# Fitting a nanobody to the ribonuclease P protein

How can a binder grip a surface that mixes positive charge with greasy patches? The chosen site on the ribonuclease P protein component from Negativicutes sets lysines and arginines among aromatic and small polar residues. Burying such a surface means displacing water without stranding its polar groups.

Target sequence: MVKRFTLPKCGRLCQTKSFQAVYRSGKSYTNKLLVLYVLPNRSGKRRIGFAAGKRLGPAVVRNRLKRLLREAYRLHQGEILNGVDLVLVARQPLVKAGQAQTTKAFLEICSKAKLMAEKL

Starting nanobody: QVQLQESGGGLVQPGGSLRLSCSASGSTFNIIEMGWYRQALGKQRELVANITYGGTPYYIDSVKGRFTISRDNAKNMVYLQMNSLKPEDTAVYFCNAIKLIDVERLELDDYWGQGTQVTVSS

Folding the sequences together gives this model.
Amino acid sequence: MVKRFTLPKCGRLCQTKSFQAVYRSGKSYTNKLLVLYVLPNRSGKRRIGFAAGKRLGPAVVRNRLKRLLREAYRLHQGEILNGVDLVLVARQPLVKAGQAQTTKAFLEICSKAKLMAEKL
Amino acid sequence: QVQLQESGGGLVQPGGSLRLSCSASGSTFNIIEMGWYRQALGKQRELVANITYGGTPYYIDSVKGRFTISRDNAKNMVYLQMNSLKPEDTAVYFCNAIKLIDVERLELDDYWGQGTQVTVSS
């Protein structure tokens, strides 16, 4: 059975302080489809949030965009380093993207951020 | 509530330069990104450039190398230096700010200025 990544409250950025620290003190990375914010943490765990601004469309569109991002993360989370708080923000071109495009953009931006596990 | 005020638009010859400025006032604490969009007559509003709170810029391909976005977080200002202007850059330029409005749901909202006209013409 393929385990769907759900975002329990403990695994999501649930507090203003955590999200504020990530965007104010963390490093940011951009590509055509995404913005990624990265802040190292002291817990050794990985936490991730997904955001899509209202200018991208109505709630159904924004929820689809968040679902695309969650699925890209779910399928590849084992390839991402721990000890970080992450926020992914959708950019306008993601509105017209499919899952394959989203996953490629996600892996690309994680590589740019040096979050991918080192290969031997 | 965020209020955005643009300045610096005008008429310029091809190859010329302009610098746009935008000030943000009001509830600015949770603004995570600022940027510039433009809307030419008869076209949809399009992104030109934006910049994260930490200063990471993004540009559309047609302006890369000619435009530079920057921000001053202490003053809540964002700037767009536009060099080597072309007639196709003619548009109304709008300042944009993205604000975190619900921290538990990670909800973002957009705020817009009134726009400033940039005209590139002989």

All structures and outcomes here are computed, not measured, and may be mistaken. Numbering runs sequentially along each chain and follows no antibody scheme.

In the starting model, the binder's CDR1 loop lies against the target helix bearing Q20, Y23 and R24. CDR2 meets the strand around target S28, while CDR3 reaches from target F19 to R55. Each variant makes one change to the binder and is compared with the baseline, the best design so far.

## 1. N30D

Q: What is the predicted binding outcome of N30D in CDR1?

A: No meaningful shift. Binder N30 hydrogen-bonds to target Q20, and aspartate does the same. Both side chains can accept a bond from glutamine, and the added charge seems to bring nothing extra. The baseline is unchanged.

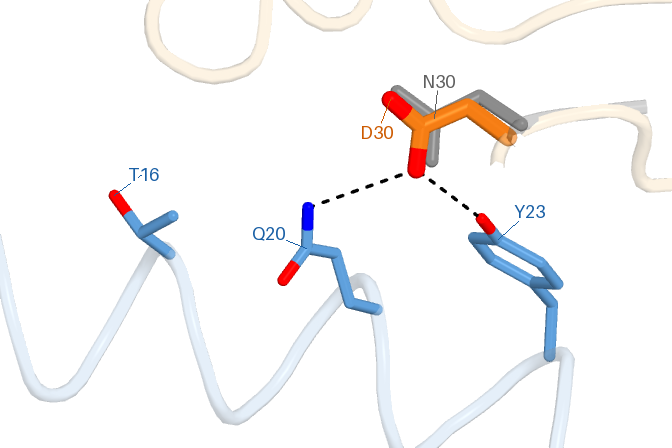
N30D near target T16, Q20 and Y23, with the old side chain gray, the new one orange and target residues blue. These views use one predicted model apiece and draw its polar contacts as dashes; the text goes by what most predictions agree on, which may be fewer bonds.

## 2. I32T

Q: Would I32T in CDR1 be expected to compromise the binder's hold on the target?

A: Unlikely; the hold would probably tighten. Isoleucine and threonine both pack against target Y23, so the contacts do not explain the gain. Threonine keeps the branched shape while being smaller and more polar, which may suit this spot beside a tyrosine. I32T joins the baseline.

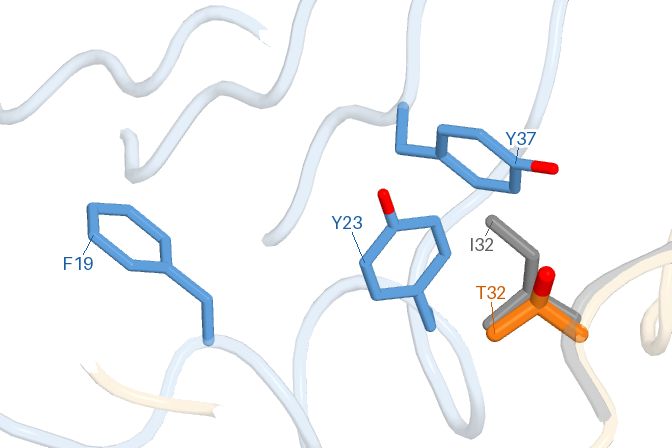
I32T with target F19, Y23 and Y37.

## 3. E33Y

Q: What is the predicted effect of E33Y in CDR1 on binding?

A: Negative, and strongly so. In the baseline, binder E33 only grazes target V35, Y37 and V89 on the sheet. With tyrosine, no reliable binding arrangement emerges, so there are no new contacts to interpret. The ring may be too bulky, or glutamate may matter more than its light contact suggests. E33 stays.

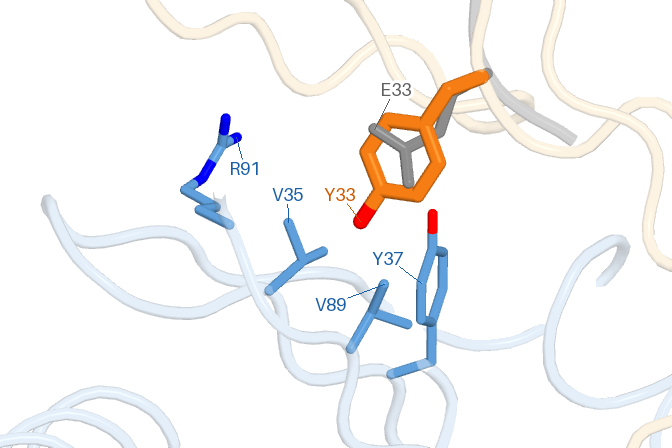
E33Y laid onto the baseline's pose, with target V35, Y37, V89 and R91.

## 4. Y53Q

Q: How does predicted binding respond to Y53Q in CDR2?

A: With a reduction. Binder Y53 lies against target R24 and hydrogen-bonds to it, whereas glutamine merely brushes target Y23 and R24. An aromatic ring offers arginine a broad, flat surface, which a flexible amide probably cannot replace. The tyrosine is kept.

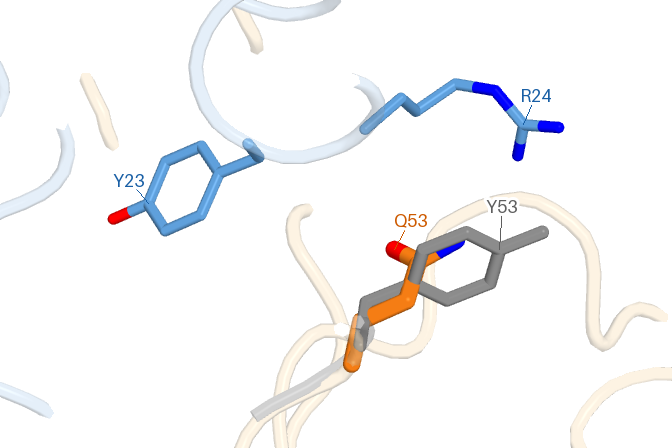
Y53Q with target Y23 and R24.

## 5. Y58E

Q: Is Y58E, on the flank of CDR2, likely to compromise the hold?

A: Yes, the predicted loss is large. Binder Y58 packs against target K32 and R91. Glutamate forms a salt bridge with R91 but gives up that packing. Lysine and arginine have long hydrocarbon stems as well as charged tips, and covering them appears to be worth more here than pairing charges. Y58 remains.

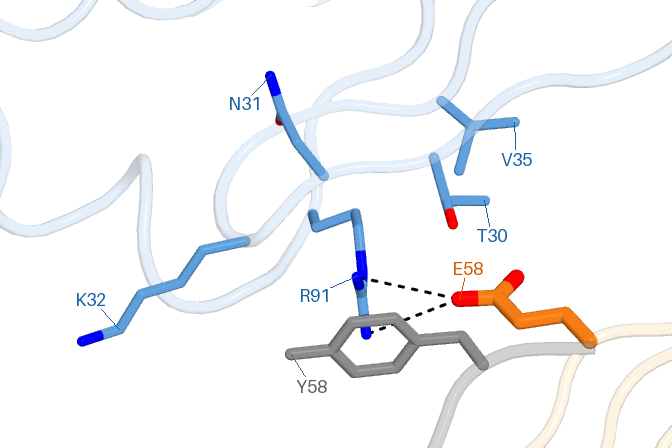
Y58E with target T30, N31, K32, V35 and R91.

## 6. N30D

Q: With T32 in the binder, what is the computed effect of N30D?

A: Neutral. Binder N30 now packs against target Q20 as well as hydrogen-bonding to it, and aspartate retains only the bond. Elsewhere, binder L108 loses its packing on target G53. Neither difference appears to matter much, and the baseline stands.

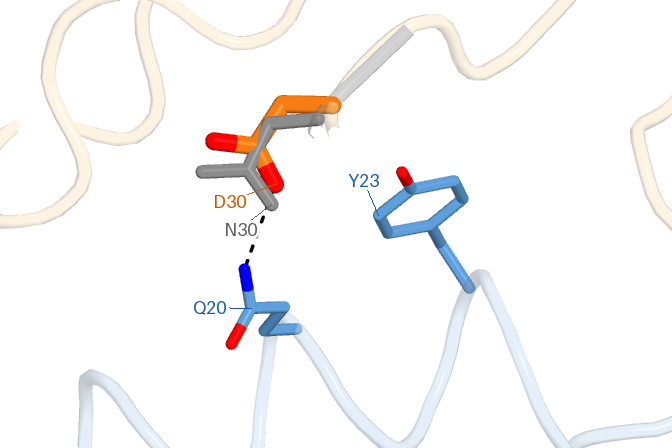
N30D with target Q20 and Y23.

## 7. D109P

Q: What binding outcome is predicted for D109P in CDR3?

A: A steep reduction. Binder D109 rests against target K54 and forms a salt bridge with it, while the proline variant cannot be placed on the target with confidence. Proline both removes the charge and restricts the backbone, and this variant cannot separate those possible causes. D109 is retained.

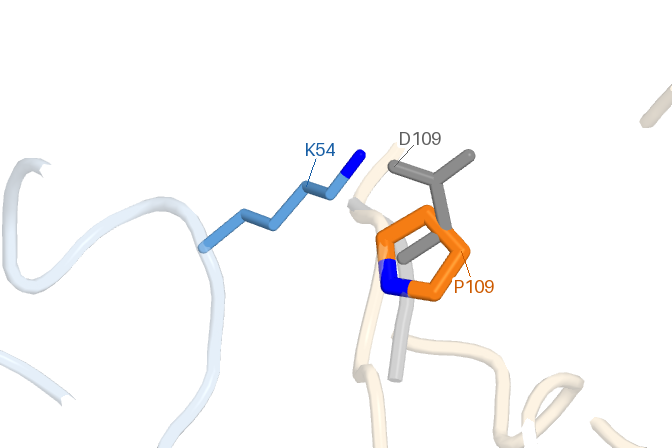
D109P with target K54.

## 8. V103A

Q: Would V103A in CDR3 likely compromise the hold?

A: Probably not; a tighter hold is predicted. Valine makes only glancing contact with target S18, F19 and Q20. Alanine packs against S18 and Q20, and its backbone hydrogen-bonds to that of F19. Binder E104 also settles against target K17 and S18, and binder L106 against target Y23, although binder N30 loses its bond to target Q20.

Removing valine's branches plausibly lets the loop come close enough for the backbones to pair. V103A is carried forward.

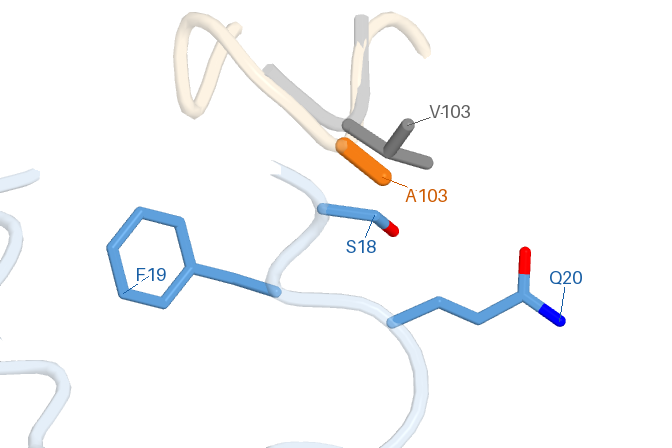
V103A with target S18, F19 and Q20.

## 9. T52H

Q: What is the expected effect of T52H in CDR2?

A: Negative, by a wide margin. Binder T52 hydrogen-bonds to target S28 and packs against target S28 and Y37. Histidine keeps the packing and reaches target V35, but loses the bond.

Binder N30 regains its bond to target Q20, yet other binder contacts disappear: N50's bond to target R91, L108's packing on target A51 and D109's salt bridge with target K54. Such scattered losses suggest that the larger ring disturbs how the binder sits. T52 stays.

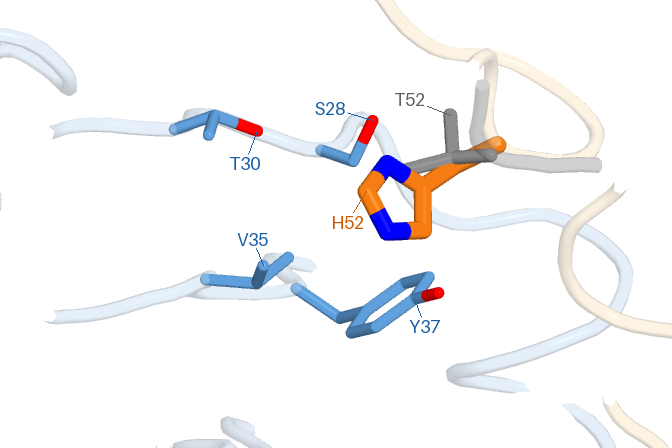
T52H with target S28, T30, V35 and Y37.

## 10. E33P

Q: What is the modelled binding outcome of E33P in CDR1?

A: A large reduction. Where glutamate lightly touches target V35, Y37 and V89, proline packs against target S28 and Y37, and the binder shifts position. The backbone of binder T32 gains hydrogen bonds to target Y23 and Y37. Binder Y37, in the framework, switches its bond from target R55 to R91, while binder F29 and N50 lose their bonds to target R24 and R91, respectively.

Tyrosine and proline differ greatly in shape, but both remove an acid facing a basic target. That shared loss may contribute, though each could fit poorly in its own way. The baseline keeps E33.

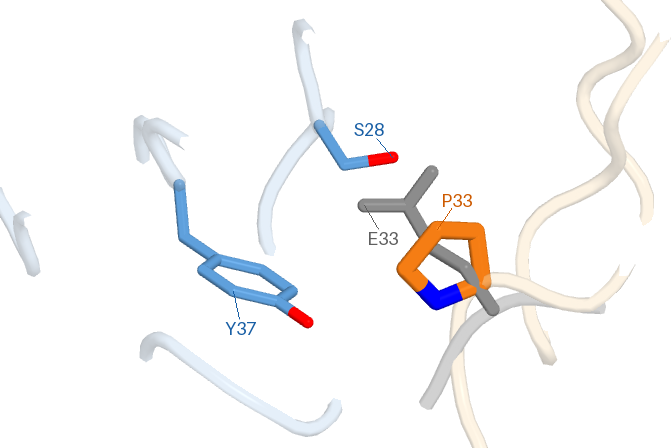
E33P with target S28 and Y37, the old binder laid onto the new pose.

## 11. A103P

Q: Would A103P in CDR3 be expected to loosen the hold?

A: Unlikely; the hold probably stays the same. Proline loses alanine's packing on target S18, but preserves the packing on target Q20 and the backbone bond to target F19. Since proline has no backbone NH, its carbonyl presumably makes that bond. Alanine remains in the baseline.

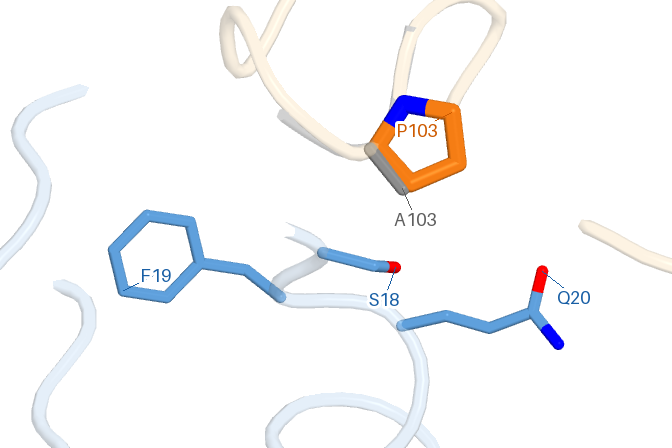
A103P with target S18, F19 and Q20.

## 12. A103S

Q: What does A103S do to predicted binding?

A: Little. Serine keeps alanine's contacts with target F19 and Q20, and hydrogen-bonds to target S18 where alanine packs against it. Farther away, binder D110 loses a bond to the backbone of target K54, and binder W112 loses its packing on target R55. The new bond brings no net gain, perhaps because it only replaces one to water. A103 is kept.

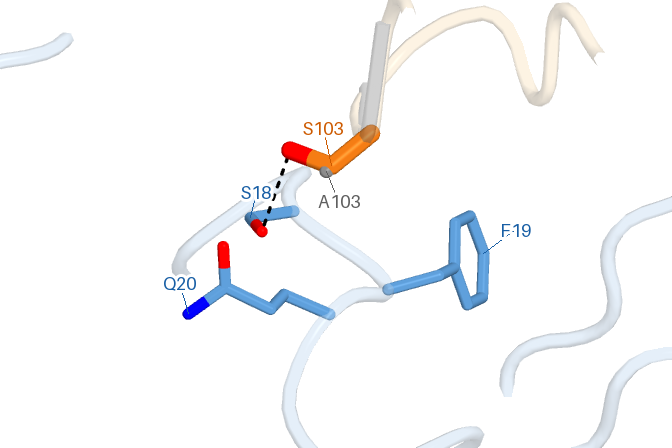
A103S with target S18, F19 and Q20.

## 13. G54D

Q: What is the predicted binding outcome of G54D in CDR2?

A: An improvement. Binder G54 has no lasting contact with the target. Aspartate packs against target K27 and S28, and hydrogen-bonds to both the backbone and side chain of S28. A short acid seems well suited to this strand, and the neighbouring lysine may favor its charge, although no salt bridge is seen.

The predicted gain comes despite binder N50 losing its bond to target R91, binder I98 its packing on target R55, and binder D110 its bond to the backbone of target K54. G54D enters the baseline.

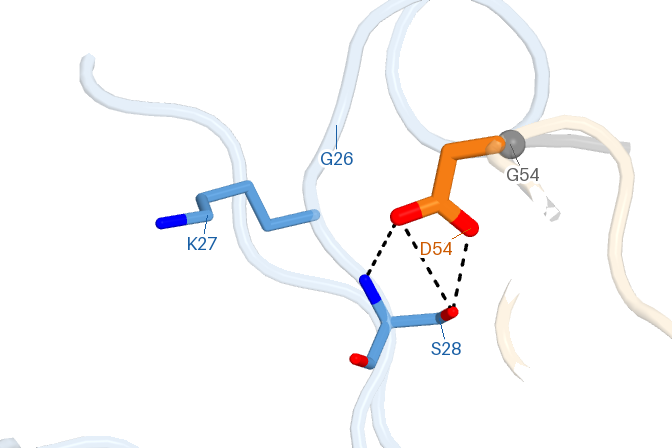
G54D with target G26, K27 and S28.

## 14. A103P

Q: With D54 in the binder, is A103P likely to compromise the hold?

A: No, the predicted hold is much the same. Alanine and proline each pack against target Q20 and pair with the backbone of target F19. The loop apparently accommodates proline's ring without benefiting from its rigidity. The baseline is unchanged.

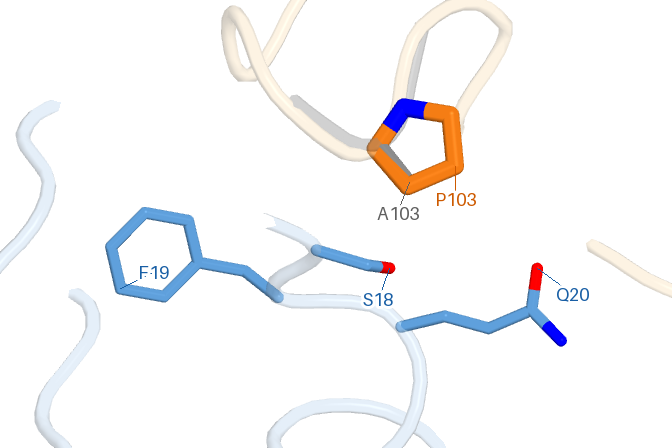
A103P with target S18, F19 and Q20.

## 15. E104I

Q: What is the computed effect of E104I in CDR3?

A: Neutral. Binder E104 packs against target K17 and S18 without forming a salt bridge, while isoleucine packs against target T16 and S18. One modest contact seems to replace another, suggesting that charge matters little here. E104 stays.

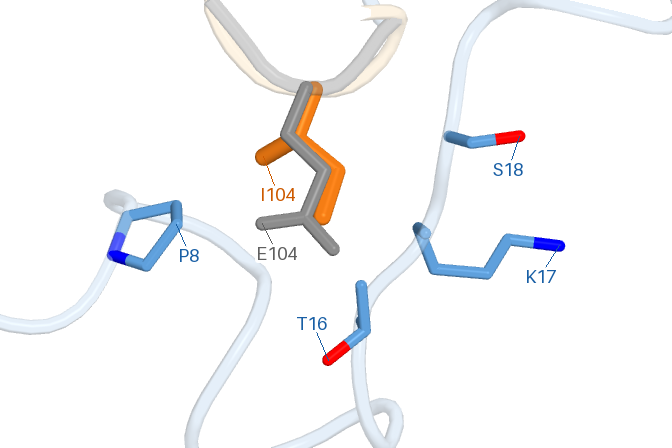
E104I with target P8, T16, K17 and S18.

## What this target wants

The best design combines I32T, V103A and G54D. Its predicted binding is far better than that of the start, and its interface is modelled with confidence.

Final nanobody: QVQLQESGGGLVQPGGSLRLSCSASGSTFNITEMGWYRQALGKQRELVANITYDGTPYYIDSVKGRFTISRDNAKNMVYLQMNSLKPEDTAVYFCNAIKLIDAERLELDDYWGQGTQVTVSS

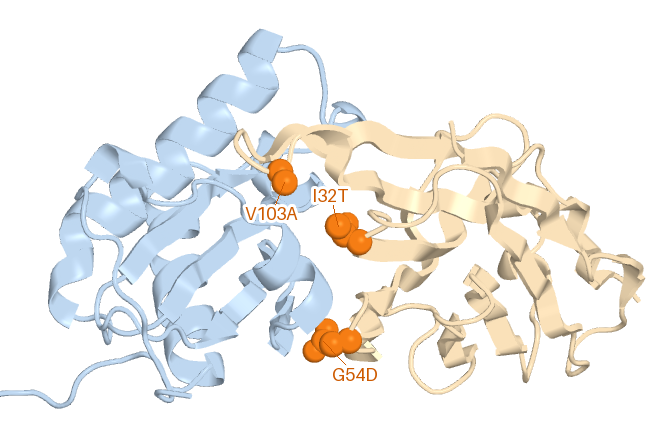
The final complex, with the target pale blue, the binder pale orange and side chains that differ from the start shown as orange spheres.

The predictions favor aromatic rings at binder positions 53 and 58, against target R24 and target K32 and R91, respectively. Around target S28, they favor small hydrogen-bonding side chains: binder T52 and D54, accompanied by the untested T56. Threonine is preferred to isoleucine at binder position 32, beside target Y23. At binder position 103, alanine, serine and proline all allow backbone pairing with target F19.

Acids are favored at binder position 33, which hydrogen-bonds to target Y37 in the final model, and at 109, although only proline is tried there. Binder F29, L100, L106 and L108 supply hydrophobic packing, and binder Y37 and D110 engage target R55, but no variant tests these roles. Binder positions 30 and 104 tolerate the alternatives tried.

The predictions argue against extra bulk at binder position 52, valine at 103, tyrosine or proline at 33, and proline at 109. Even on this positively charged surface, they favor keeping a well-packed tyrosine over trading it for a salt bridge.